Minibinder design against an unannotated Actinomycetes protein

The target was an unannotated protein, or possibly one domain of it, from an Actinomycetes bacterium. Every structure and binding effect described here was computed, and none was measured.

Target: MDIDAVTGDRRAAASIQIETRGALNDVDEIAGIPGVDLLFVGPLDLSYALGIPRQFDHPEFLDALDTVITAGRKAGVPTGILAPTVDAARAYRARGFQFIALSSDSVLLATTIQASVAALTADEQ

Starting binder: SLREEAEEIFEEALELAEEAEEVVRNAKSEEEARRRLEPIRRRFAELQRRAEKLRAKGVPVAVEVFMDAGGGLPVAIRLPPLDDSQ

Co-folded model of the target and the binder:
Amino acid sequence: MDIDAVTGDRRAAASIQIETRGALNDVDEIAGIPGVDLLFVGPLDLSYALGIPRQFDHPEFLDALDTVITAGRKAGVPTGILAPTVDAARAYRARGFQFIALSSDSVLLATTIQASVAALTADEQ
Amino acid sequence: SLREEAEEIFEEALELAEEAEEVVRNAKSEEEARRRLEPIRRRFAELQRRAEKLRAKGVPVAVEVFMDAGGGLPVAIRLPPLDDSQ
Repeated sequence: MDIDAVTGDRRAAASIQIETRGALNDVDEIAGIPGVDLLFVGPLDLSYALGIPRQFDHPEFLDALDTVITAGRKAGVPTGILAPTVDAARAYRARGFQFIALSSDSVLLATTIQASVAALTADEQ
Repeated sequence: SLREEAEEIFEEALELAEEAEEVVRNAKSEEEARRRLEPIRRRFAELQRRAEKLRAKGVPVAVEVFMDAGGGLPVAIRLPPLDDSQ
């Protein structure tokens, strides 16, 4: 039974986090999965998965971001990222991300993403 | 243009988030922080209304603001694609 039956159909939104080498390698396939509303990057976790922790200007890290953005554009799925600062938010926007989560506290990331995806995709159904 | 307004909403949301972070960092009590955040929340509400008007015109822009119990004022911003040809 759908727990949101009283509040409507806002539980259809789904976000997939691209934060492992495996997910990055399969990102085109992931973007094509029916029901995916957002490809999301946590830059800290991705940097650790790539073996370049916290090196957000490293060419391999930036190439991974571009890979995710390209996969999203090909599939018609928006891409998003956590930005810890406004400077990062501007840079990530300029790179092509369509969903920017600005927060200095990564602990709240999962809750923020879920609430944001539901709220930001509600009028596209 | 509507695209220019979407980018203005993005920039103002970033500026408000930065103002909110400064309030949280410098406030001497939780009560002072809440009081000083109130006008910032009202400006976010105005941004949300501007974003809603753009969405009604087909521009995919939205701003959501969250309350952080101990830290900042997290913001999520949805924006249109940069280049419709790509």

The 86-residue binder lay with its second strand along the target's, the backbones of binder V75, I77 and L79 hydrogen-bonding to target L102, I100 and Q98. On its first helix, F10 and L14 rested against the target's V86–R93 helical stretch, while E7 and E11 formed salt bridges with target R93 and R90. Binder A62, E64, F66 and R78 covered the target helix spanning T112–E124. Each mutant was compared with the baseline, the best design up to that point. All swaps are in the binder.

1. With A62V and V63R, predicted binding was much weaker. Both lay on the first strand, where A62 had rested on target L120 and V63 had grazed it. Larger side chains may have crowded that spot, but the mutant could not be placed reliably.

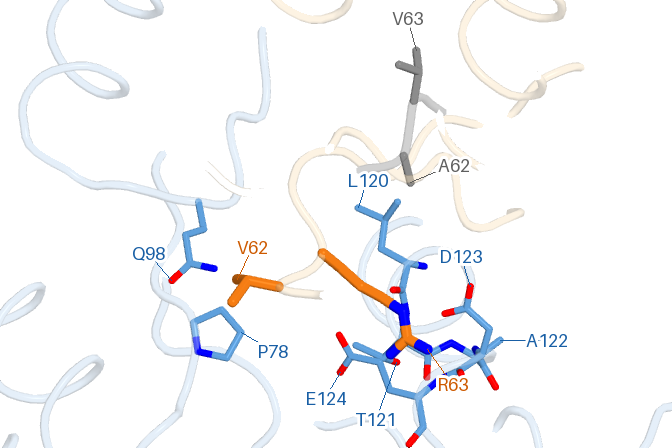
V63R and A62V on the earlier pose near target L120 and E124, with old side chains gray, new ones orange and target residues blue. Each close-up shows one of several predicted models, with close polar atoms joined by dashes; only those that persist from model to model count as bonds in the text.

2. E11K, R55L, P80A and Q86Y were strongly disfavored by the calculation. No dependable pose emerged. Binder E11 and R55 had formed salt bridges with target R90 and D123, which neither replacement could make, so lost charge pairing is a plausible cause.

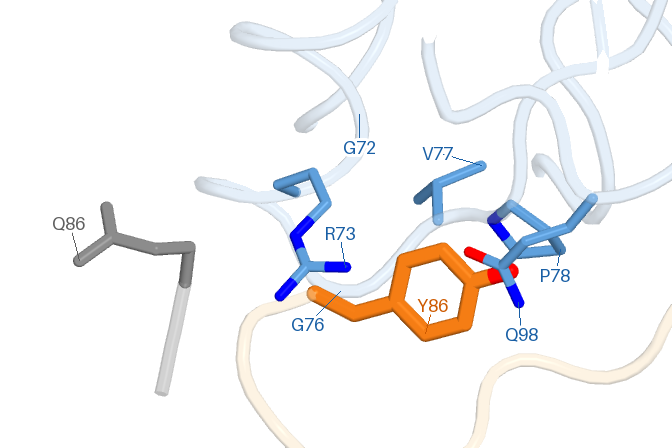
Q86Y on the earlier pose, near target R73 and P78.

3. The D68F and I77Y mutant was predicted to bind far worse. Binder D68 had no lasting target contact, whereas I77 paired with target I100. Tyrosine may have been too bulky there, though the uncertain pose left this unresolved.

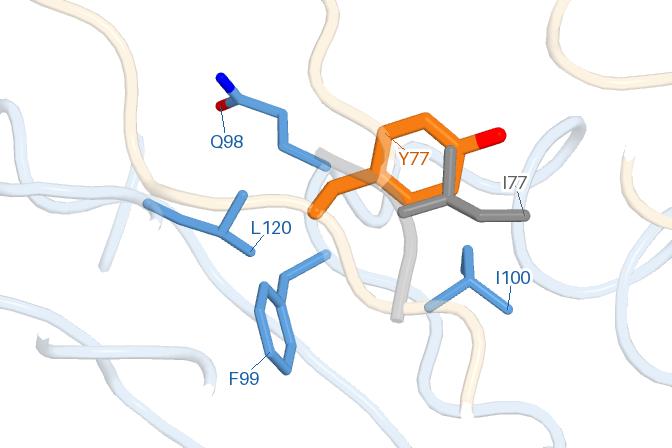
I77Y on the earlier pose, near target F99 and I100.

4. F66Y, V75Y, R78E and L82D were expected to reduce affinity sharply. The binder adopted a different pose, with positions 75, 78 and 82 disengaged and Y66 against target L108. Glutamate at 78 would have faced the like-charged target E124, formerly the arginine's salt-bridge partner.

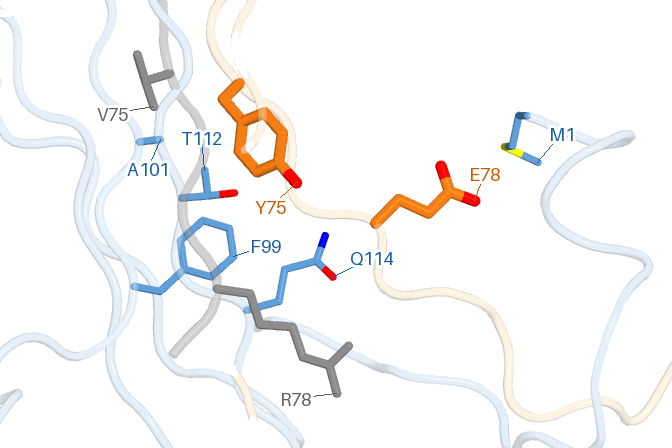
R78E and V75Y near target F99, A101 and T112, with the old binder laid onto the new pose.

5. F10L, D68E, R78L and D83Y made binding much less likely, by the model. The pose shifted, and binder L10 only brushed target R93. Binder L78 lay on target F99 without arginine's bonds to L120 and E124, while binder E68 approached target D105, a potentially repulsive pairing.

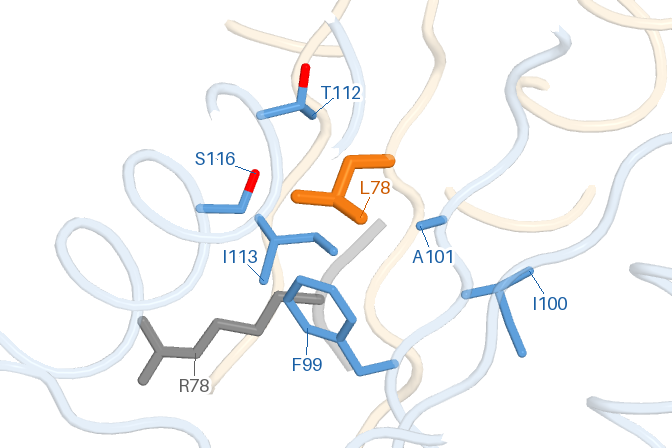
R78L near target F99 and I100, with the old binder laid onto the new pose.

6. E7Q, R55M, A62V and V75G gave far weaker predicted binding. The model found no trustworthy placement. The swaps removed the charges that had paired with target R93 and D123, and glycine may have loosened the strand beside target L102.

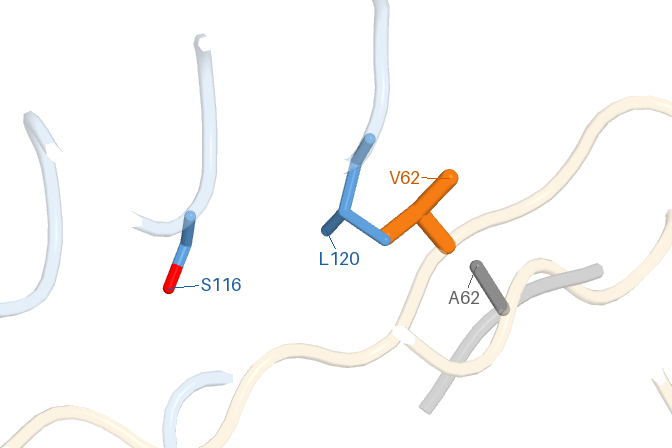
A62V on the earlier pose, near target S116 and L120.

7. The calculation heavily disfavored R55S, V65L, R78P and L79I. Again the pose was unresolved. The binder arginines that had reached target D123 and E124 were gone, and proline, lacking a backbone NH, could have distorted the pairing strand.

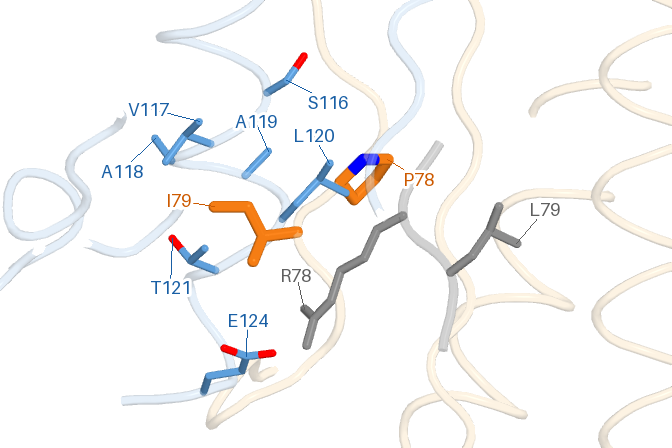
L79I and R78P on the earlier pose, near target L120 and E124.

8. E64R and P74L were predicted to bind better. Binder R64 still lay across target A119 and L120, but now brought positive charge toward the helix's acidic end. Binder L74 settled on target A101, where proline had only skimmed L102 and S103, and binder L73 gained a backbone hydrogen bond to target S103. Removing proline may have let the strand fit more closely, although neither swap was tested alone. Both entered the baseline.

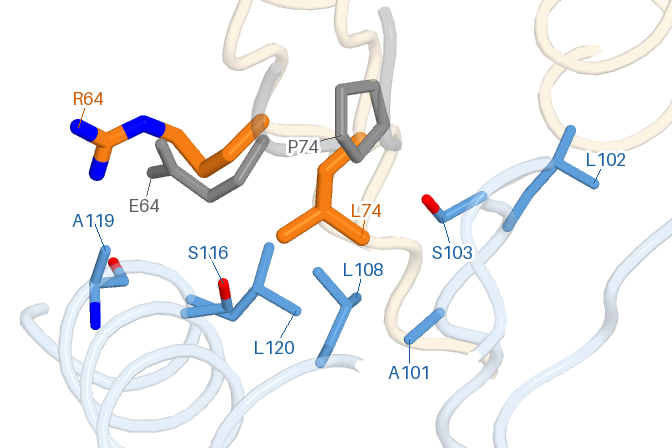
P74L and E64R near target A101, S103, A119 and L120.

9. For E21N, R64I, L79T and P80S, predicted binding was much weaker. Binder T79 kept its backbone pairing with target Q98 but lost a further hydrogen bond to it, and S80 lost proline's backbone bond to target R93. The loop may have needed proline's rigidity. Binder I64 still touched target L120, but carried no charge.

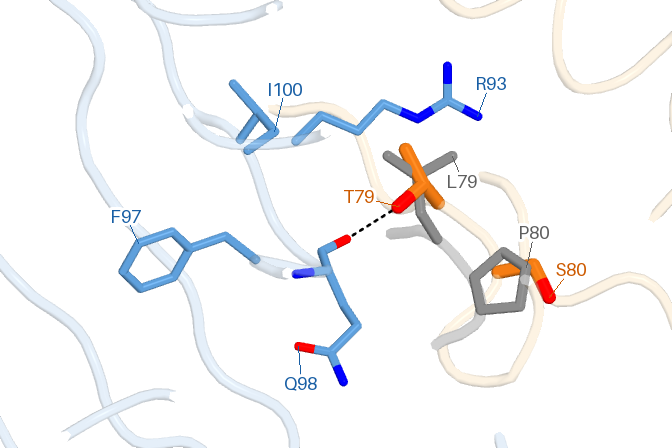
L79T and P80S near target R93 and Q98.

10. E21R, L73M, V75N and R78F were expected to reduce affinity greatly. Binder R21 gained hydrogen bonds to target P84 and S103, M73 bonded to target S104, and F78 spread over target P78, Q98, F99 and L120. Smaller contacts with target V86, A119 and L120 disappeared elsewhere. The contacts did not clearly explain the drop, though asparagine at 75 is a poor strand former.

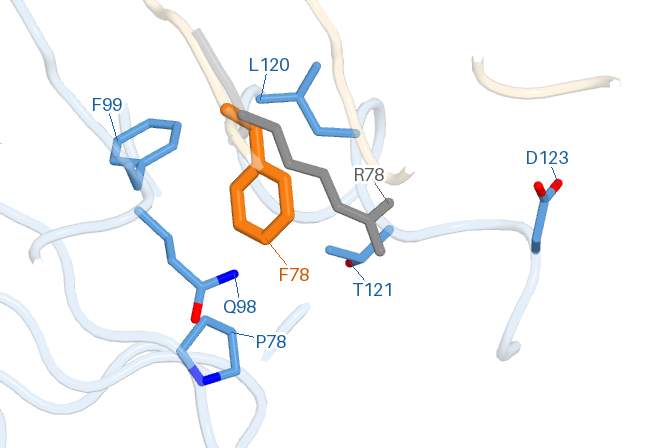
R78F near target P78, Q98, F99 and L120.

11. With E7Q and L14Y, the binder was far less likely to bind, by the model. Binder Q7 lost the salt bridge to target R93. Binder Y14 kept leucine's contacts and reached target L102, but neighboring F10 came away from target A89 and I100. The lost charge, crowding by the ring, or both could have been responsible.

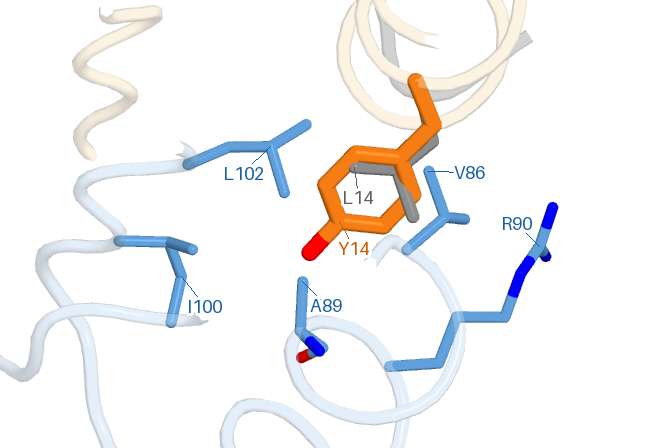
L14Y near target V86, A89, R90 and L102.

12. L74H and I77T were predicted to bind much worse. Binder H74 traded contact with target A101 for a hydrogen bond to S103, while binder L73 lost its own bond to that serine. Binder T77 stayed paired with target I100 and added a hydrogen bond. These polar contacts apparently did not make up for the nonpolar side chains removed.

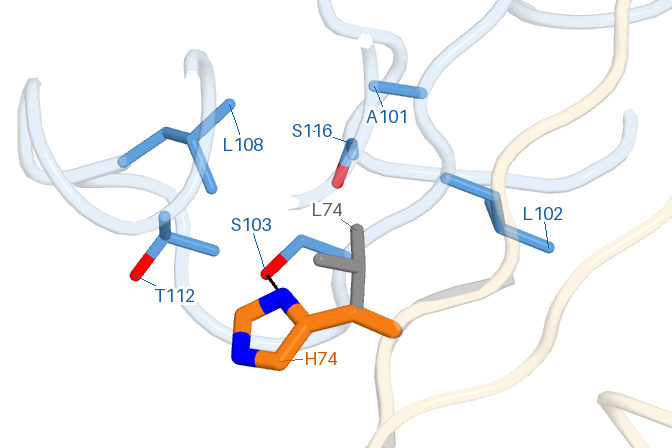
L74H near target A101, S103 and L108.

13. L74D, R78M, L79D and L82M were strongly disfavored by the calculation. The pose shifted, and binder M82 left target R93, A94 and G96. Binder D79 formed a salt bridge with target R93, and D74 bonded to target S103. However, D74 also lay against the nonpolar target L108, where shielding a charge from water may have been costly.

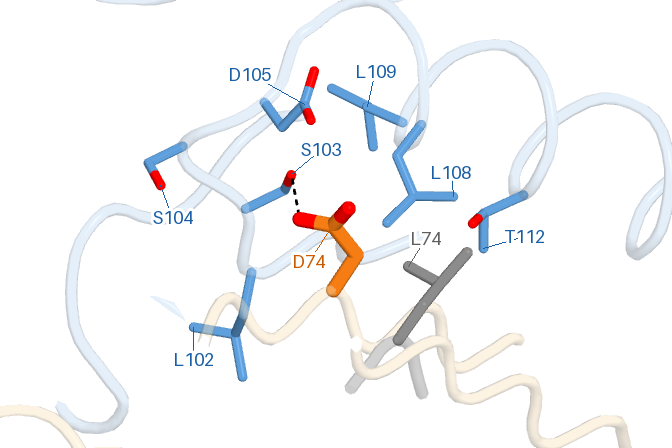
L74D near target S103, D105 and L108.

14. A17V, F66Q, G70R and L73Y were expected to enhance affinity. Binder Y73 lay along target L102, S103 and S104 and extended the backbone pairing to S104. Binder V17 reached target V86, and L14 gained contact with target L102. Binder Q66 only grazed target S116, and R70 found no steady partner. Fuller packing around target V86 and L102 was the likeliest explanation, though no swap was isolated. All four joined the baseline.

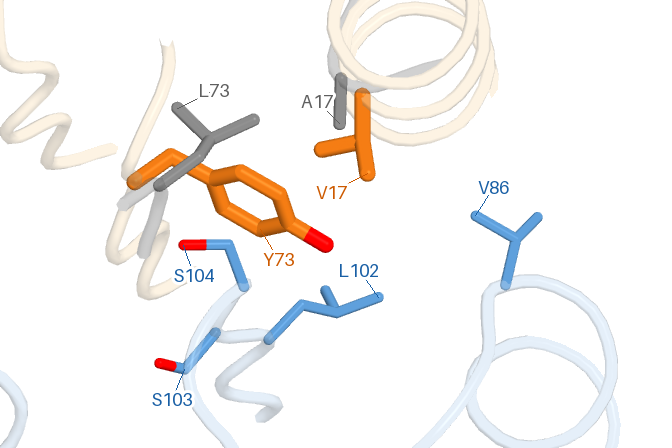
L73Y and A17V near target V86, L102, S103 and S104.

15. F10L and L74I left predicted binding about unchanged. Binder L10 kept contact with target R93 but gave up A89, R90 and I100, while I74 retained target T112 and lost S116. Smaller or reshaped nonpolar side chains thus seemed tolerable here, suggesting that F10L alone did not explain the fifth mutant's result. The baseline was kept.

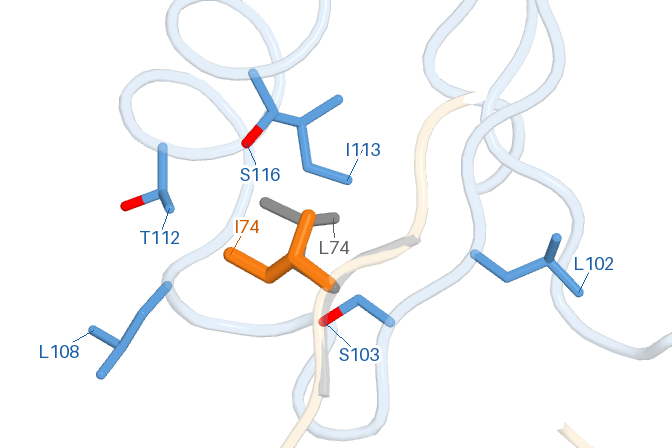
L74I near target L108, T112 and S116.

16. The L79D and P80Y mutant was predicted to bind worse. Binder D79 again formed a salt bridge with target R93, but lost a hydrogen bond to Q98. Binder Y80 lacked proline's bond to target R93, and P81 left target Q98. A loosened loop may have outweighed the new charge pair.

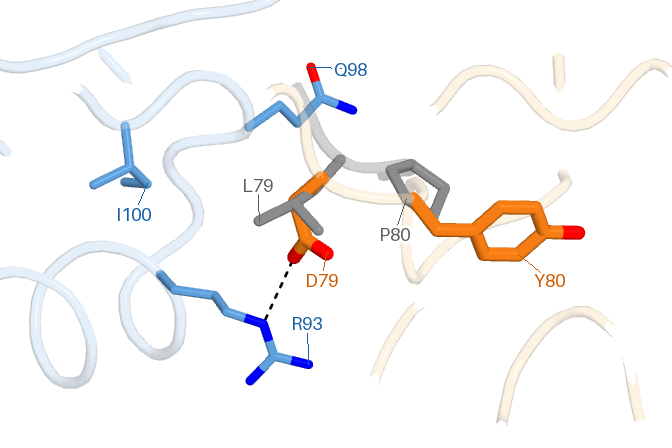
L79D and P80Y near target R93, Q98 and I100.

The best design was the fourteenth mutant, carrying A17V, E64R, F66Q, G70R, L73Y and P74L. It was predicted to bind better than the start, with a confidently modelled interface in which binder R64 formed a salt bridge with target D123.

Final binder: SLREEAEEIFEEALELVEEAEEVVRNAKSEEEARRRLEPIRRRFAELQRRAEKLRAKGVPVAVRVQMDARGGYLVAIRLPPLDDSQ

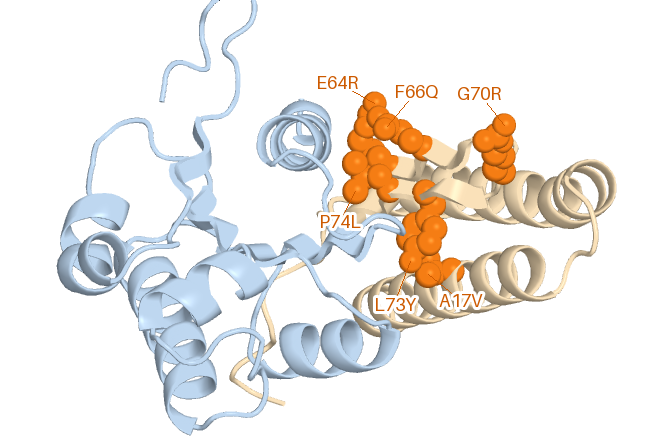
The final complex, with the target pale blue, the binder pale orange and side chains that differ from the start as orange spheres.

The predictions favored a binder strand paired along target Q98–S104, with tyrosine at binder 73, leucine or isoleucine at 74, valine at 75 and isoleucine at 77, followed by L79 and P80. They also favored nonpolar side chains at binder 10, 14 and 17 against the target's V86–R93 stretch, although position 10 did not have to be aromatic. Complementary charges flanked this core: binder E7 and E11 faced target R93 and R90, and binder R64 and R78 faced target D123 and E124.

The calculation disfavored mutants that put polar residues at binder 74, 75 or 77, placed tyrosine at 75 or 77, or replaced E7, R78 or P80, even when they gained contacts. Because every mutant combined swaps, these preferences remain inferences about individual positions.